# A nanobody against the Hpt domain protein of Shimia

Target, the Hpt domain protein from Shimia: MTTHDFQSSLIALKRRFLAGLPERAAEIASLTGALSKSGPCPLQLRQLHLASHKLAGISATYGLAQLGEVARHTETCLEACLTQAPTDQYLRKVLQTADLLRQELNRVIYTDSFAQMP

Starting nanobody, numbered sequentially along the chain: QVQLVESGGGLVQAGGSLRLSCAASGRTSILNVMGWFRQAPGKEREFVAAIILSTGTTYYADSVKGRFTISRDNAKNTVYLQMNSLKPEDTAVYYCAALRLTFNRSIGYGKDDYWGQGTQVTVSS

Backbone model:
Amino acid sequence: MTTHDFQSSLIALKRRFLAGLPERAAEIASLTGALSKSGPCPLQLRQLHLASHKLAGISATYGLAQLGEVARHTETCLEACLTQAPTDQYLRKVLQTADLLRQELNRVIYTDSFAQMP
Amino acid sequence: QVQLVESGGGLVQAGGSLRLSCAASGRTSILNVMGWFRQAPGKEREFVAAIILSTGTTYYADSVKGRFTISRDNAKNTVYLQMNSLKPEDTAVYYCAALRLTFNRSIGYGKDDYWGQGTQVTVSS
């Protein structure tokens, strides 16, 4: 039994994380679209916060520092919005940062997928 | 339903320049990324450069940064690779490649790749 089995498990976990990113991007797009149309909804804001929190917490583990930083910034903006009465100004900031997070997710998704071409 | 055709390869002296073209035809509107790979004799195919078609964002392998530039012609579904300051180690067959990504909640994640036939680039010392 060697360290090879441990390294193979980490590679598999990273691949599973990367394979899930399109679903994460679709979830974020759906939440930001709903918030943009209907205004600040505490449930949708909490759902977006959870999605950002998970990305921020995991991305650095897999060497995706830029994704982690953008997710953390989005998380911070959501925390500010959730701890105060959500105004249109706070919501606009949240939607701005979430759009940057979507852009970074797409960059990671496309870069990884293109690099994996046979 | 997507065809990729490369052109522009050839023989060039070290320090010279070449410009590769990749014309995409067929259902090109479904493509998310286009780019270039290369394969030297006896080596694995390696990534060179890519452009994300929706945003124009470009990405390069470290070995070509600052020397190669990928670009696109919005009107013609054509992607270019401008190769400057060429070195003998850039000698390879260069392949145009394209990627379609789809996500459907019912079916899941779909990935389709498309490849050109390759064009030879030879850099002599």
């Amino acid at each position: 039994m060697t360290t090879h089995d441990f390294q193979s498990s980490l590679i598999a976990l990273k691949r599973r994380f990367l394979a899930g990113l399109p679903e994460r991007a679709a979830e974020i797009a759906s939440l930001t679209g709903a918030l943009s149309k209907s205004g600040p909804c505490p449930l949708q804001l909490r759902q977006l916060h959870l999605a950002s929190h998970k990305l921020a917490g995991i991305s650095a583990t897999y060497g995706l520092a830029q994704l982690g930083e953008v997710a953390r910034h989005t998380e911070t903006c959501l925390e500010a919005c959730l701890t105060q009465a959500p105004t249109d100004q706070y919501l606009r900031k949240v939607l701005q940062t979430a759009d940057l997070l979507r852009q970074e997710l797409n960059r990671v998704i496309y870069t990884d997928s293109f690099a994996q071409m046979p | 339903q997507v065809q990729l055709v490369e052109s522009g390869g050839g023989l060039v002296q070290a320090g010279g320049s070449l410009r590769l073209s990749c014309a995409a035809s067929g259902r090109t509107s479904i493509l998310n990324v286009m780019g270039w790979f290369r394969q030297a004799p006896g080596k694995e195919r390696e990534f060179v450069a890519a452009i994300i078609l929706s945003t124009g964002t470009t990405y390069y392998a470290d070995s070509v940064k600052g020397r190669f530039t990928i670009s696109r012609d919005n009107a013609k579904n054509t992607v270019y690779l401008q190769m400057n300051s060429l070195k003998p180690e850039d000698t390879a067959v260069y392949y145009c490649a394209a990627l379609r990504l789809t996500f459907n909640r019912s079916i899941g994640y779909g990935k389709d790749d498309y490849w050109g036939q390759g064009t030879q680039v030879t850099v002599s010392s």

Nothing here has been measured in an assay; all structures and effects on binding are a model's predictions.

## The three binding loops

Round 1 makes two replacements in the nanobody, N32→L in CDR1 and A50→M in CDR2. The variant is predicted to bind more weakly than the starting design, which serves as the reference until something outperforms it. Both replacements add hydrophobic surface, but neither design can be placed reliably on the target, so no contact explains the loss.

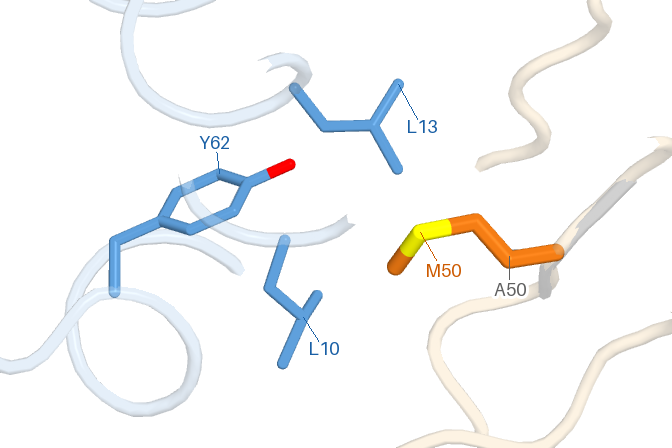
A50→M near target L10, L13 and Y62, with the old binder laid onto the new pose (old side chain gray, new one orange, target residues blue). In every panel, a dashed line is a polar contact in that particular model; the description keeps to bonds found in a majority of the models.

Round 2 pairs G35→S in CDR1 with Y114→F in CDR3. Judged against the reference, the pair confers diminished predicted binding. One binder position gains a hydroxyl and the other loses one, but the binding mode remains uncertain and their effects cannot be separated.

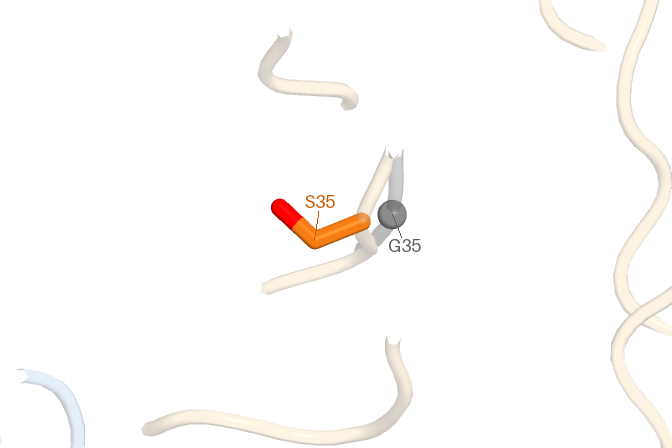
G35→S, with the old binder laid onto the new pose and no target residue near enough to draw.

Round 3 combines A97→W and F103→R, both in CDR3. In the model, this seems to hurt binding. A methyl group becomes a bulky indole and an aromatic ring gives way to a positive charge; without a dependable complex, either could be responsible.

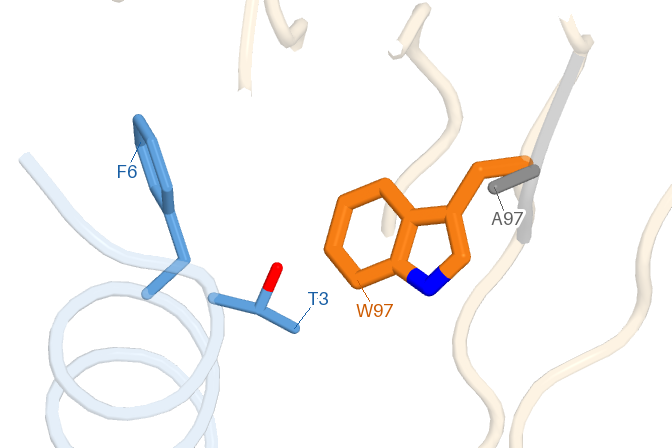
A97→W near target T3 and F6, with the old binder laid onto the new pose.

Round 4 tries Y109→T in CDR3, which is computed to be roughly neutral for binding. Threonine keeps a hydroxyl on a much smaller side chain. Neither version docks convincingly, and the replacement is not kept.

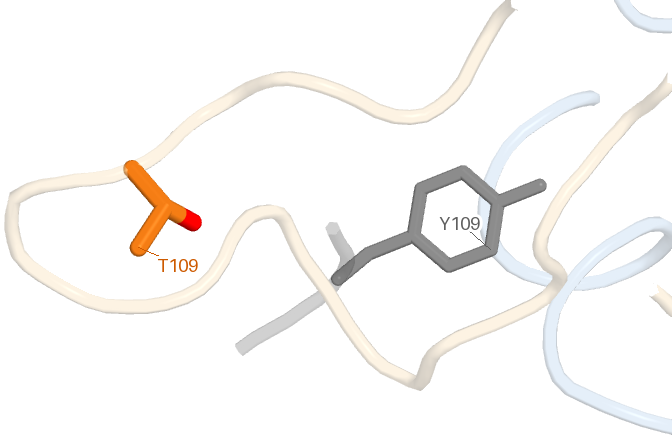
Y109→T, with the old binder laid onto the new pose and no target residue within drawing range.

Round 5 makes K111→T in CDR3. Modelled with the target, the variant is seemingly a weaker binder. It loses a long, positively charged side chain, though its placement is too uncertain to identify a lost partner.

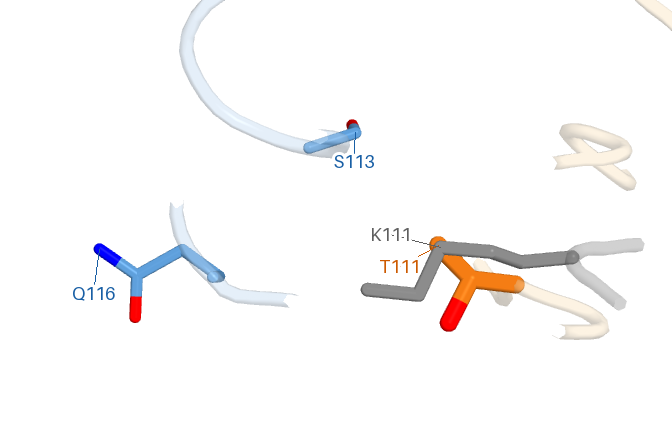
Binder K111→T with target S113 and Q116.

Round 6 repeats K111→T alongside A98→L, also in CDR3. With both applied, predicted binding is reduced. This agrees with the previous round, but there are still no trustworthy contacts and the leucine's share is unknown. The starting design remains the reference.

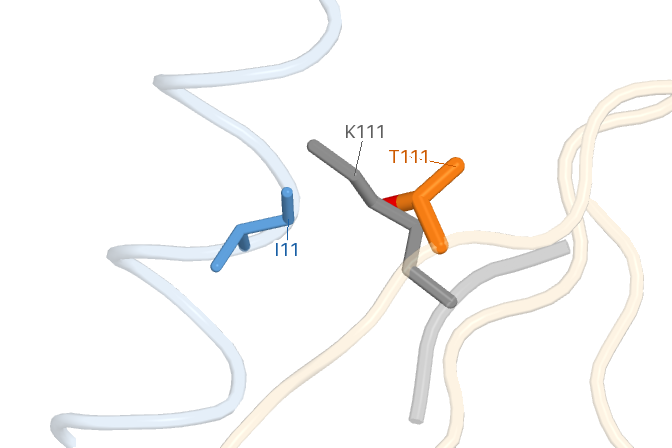
Binder K111→T near target I11, with the old binder laid onto the new pose.

## Positions 50 and 33 in CDR2 and CDR1

Round 7 makes A50→M alone. The variant is predicted to bind more tightly and becomes the reference. A well-defined complex now appears, with binder M50 lying against Y110, T111 and F114 on a helix near the target's C terminus. The long, flexible methionine plausibly reaches a largely aromatic surface that alanine cannot. Since the same replacement fares worse when paired with N32→L, that leucine is the likely liability in round 1.

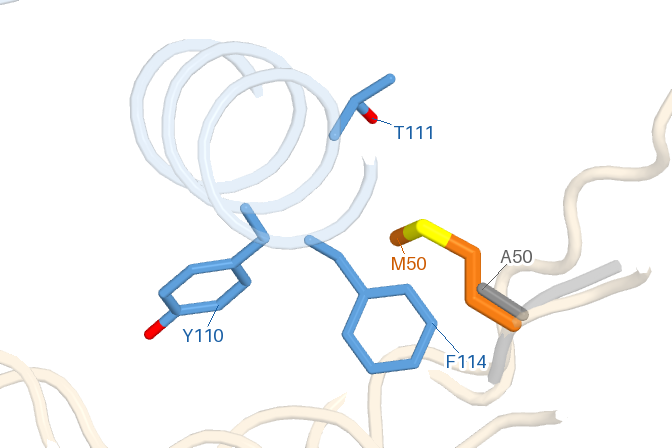
A50→M with target Y110, T111 and F114.

Round 8 introduces V33→M in CDR1. Against the new reference, it confers greatly diminished binding in the model. Binder V33 rests on target Y110 and F114, whereas the M33 variant has no reliable placement. Binder M50 already touches both rings, so a second long side chain may crowd a space that compact valine fits.

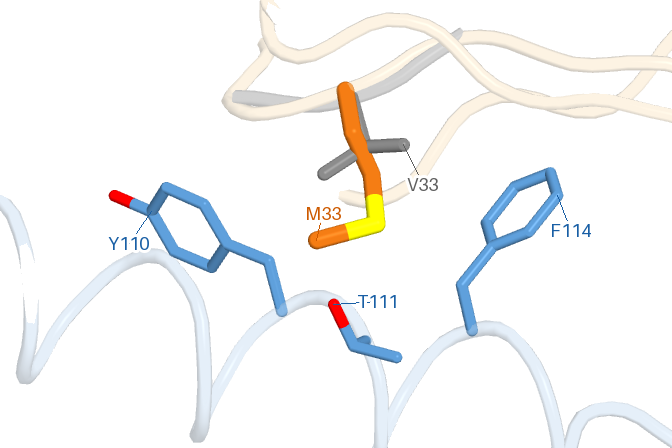
V33→M with target Y110, T111 and F114, the variant laid onto the earlier design's pose.

## CDR3 and its CDR1 neighbours

Round 9 joins Y109→T with D113→Y in CDR3. The pair is predicted to be strongly beneficial, and both replacements join M50 in the reference. Binder Y109 touches target P22 and hydrogen-bonds to target S113; T109 keeps only the P22 contact. Binder D113 touches target M117, while Y113 covers both M117 and P118. Nearby, binder K111 gains packing and a hydrogen bond with target S113, and binder L101 shifts from target S113 to P22.

An aromatic ring should suit the nonpolar methionine and proline better than a carboxylate does. However, the neutral result for Y109→T in round 4 comes from a design without M50, so the credit here belongs to the pair.

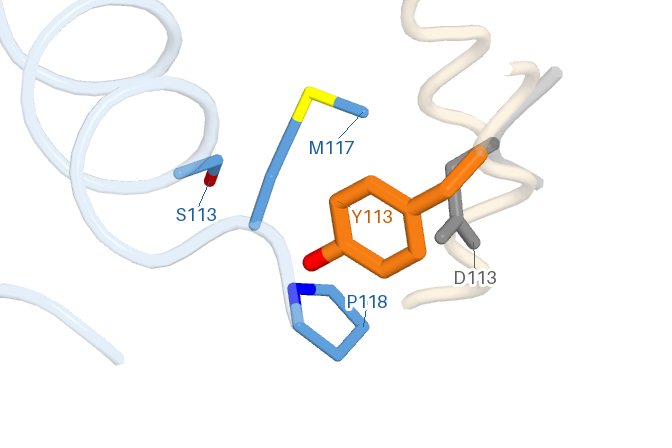
Binder D113→Y with target S113, M117 and P118.

Round 10 combines N32→H in CDR1 with L101→P in CDR3. The modelled variant appears to be a far weaker binder. In the reference, binder N32 lies against target Y110 and hydrogen-bonds to it, and binder L101 touches target P22 and I109. The variant no longer docks in a dependable way. Histidine may not reproduce the amide's bonding geometry, and proline may distort CDR3, but neither replacement is tested alone.

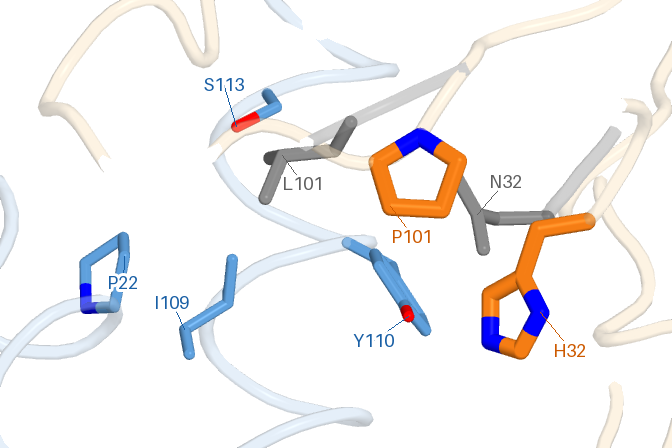
L101→P and N32→H with target P22, I109, Y110 and S113, the variant laid onto the earlier design's pose.

Round 11 changes adjacent CDR1 residues, N32→D and V33→P. With these in place, binding is expected to be reduced. Binder D32 still touches target Y110 but lacks the hydrogen bond, while P33 retains valine's contacts with target Y110 and F114. CDR3 also loosens: binder A97 parts from target F114, L99 from target S113, and L101 from target P22. Aspartate lacks asparagine's side-chain donor and proline restricts the backbone, so either could unsettle the fit. The reference stands.

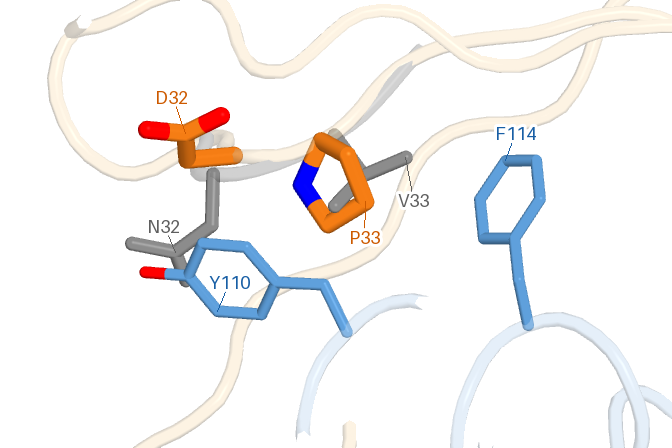
V33→P and N32→D with target Y110 and F114.

Round 12 makes L101→V in CDR3. The variant is computed to bind more tightly, and V101 is carried forward. Leucine touches target P22 and I109; valine touches target I109 and Y110, while binder M50 gives up its own contact with Y110. The shorter, branched side chain may sit more snugly against this helix, although the exchange of contacts does not by itself explain the gain.

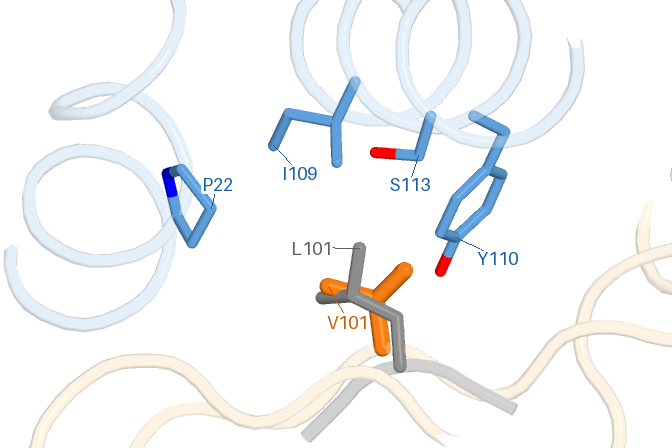
L101→V with target P22, I109, Y110 and S113.

## Along the target's C-terminal helix and tail

Round 13 tries I52→M in CDR2. Judged against the reference, it lowers predicted binding. Binder I52 lies against target R107 and Y110; methionine keeps both and also reaches target N106. The contacts therefore do not account for the loss. Ordering a more flexible side chain may cost more than the added contact repays.

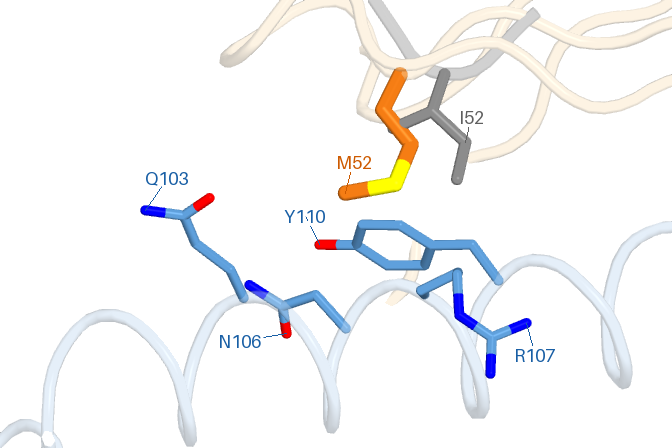
I52→M with target Q103, N106, R107 and Y110.

Round 14 pairs L99→K with Y113→H in CDR3. In the model, this seems to hurt binding severely. Binder L99 covers target S113 and F114, and binder Y113 covers target M117 and P118; after the change, no credible complex remains. Lysine would bring a charge against the phenylalanine ring, and histidine offers the tail a smaller, more polar face. Either or both may cause the loss.

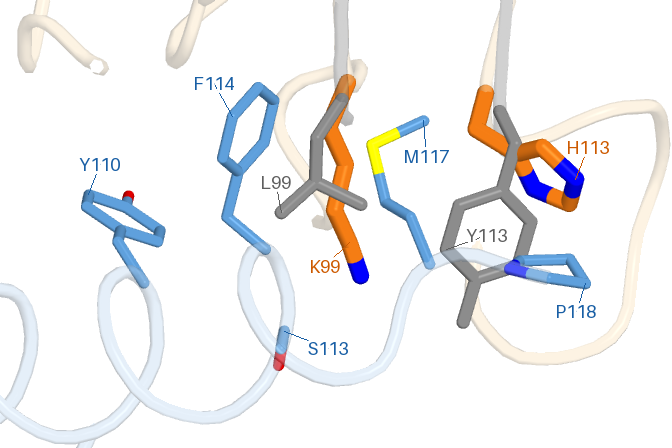
L99→K and Y113→H with target Y110, S113, F114, M117 and P118, the variant laid onto the earlier design's pose.

Round 15 makes K111→D in CDR3. Relative to the reference, it is predicted to be detrimental, and it is not kept. Binder K111 lies along target S113 and hydrogen-bonds to it, whereas D111 only grazes it. Binder M50 regains contact with target Y110, evidently without compensating. Threonine at this position also fares worse in round 5, which suggests that lysine's reach and terminal amine matter, beyond simply avoiding a negative charge.

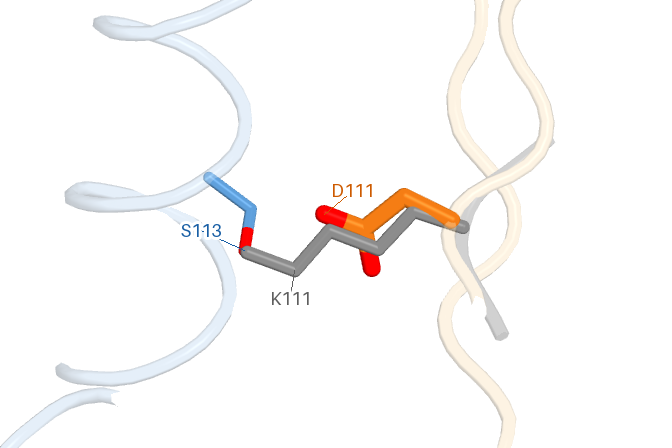
Binder K111→D with target S113.

## The interface as a whole

The best design is the reference from round 12, carrying A50→M, L101→V, Y109→T and D113→Y. It is predicted to bind far better than the starting nanobody, through a confidently modelled interface.

Final sequence: QVQLVESGGGLVQAGGSLRLSCAASGRTSILNVMGWFRQAPGKEREFVAMIILSTGTTYYADSVKGRFTISRDNAKNTVYLQMNSLKPEDTAVYYCAALRVTFNRSIGTGKDYYWGQGTQVTVSS

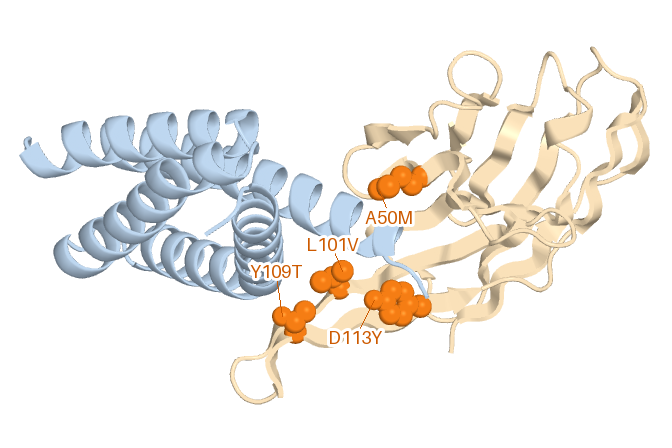
The final complex, target pale blue and binder pale orange, with side chains that differ from the start as orange spheres.

The predictions favor a closely fitted nonpolar surface around target Y110 and F114. On the binder, this means the reach of methionine at 50, branched side chains at V33, I52 and V101, and leucine at 99. Binder A97 and framework F37 and F47 complete the packing around target F114. At the target's M117 and P118, the favored design offers aromatic Y113, introduced together with the small T109, while framework R45 and W115 hydrogen-bond to the backbone of P118. On the target's earlier helix, binder T109 touches P22 and binder F103 covers P22, E23 and A26.

The favored polar side chains have specific partners: binder N32 bonds to target Y110, binder K111 to target S113, and binder Y59, which is never varied, to target R107.

The predictions disfavor methionine at binder positions 33 and 52, and threonine or aspartate at 111. Replacing N32, putting proline at 33 or 101, and combining lysine at 99 with histidine at 113 also fare poorly, though that evidence comes only from paired replacements.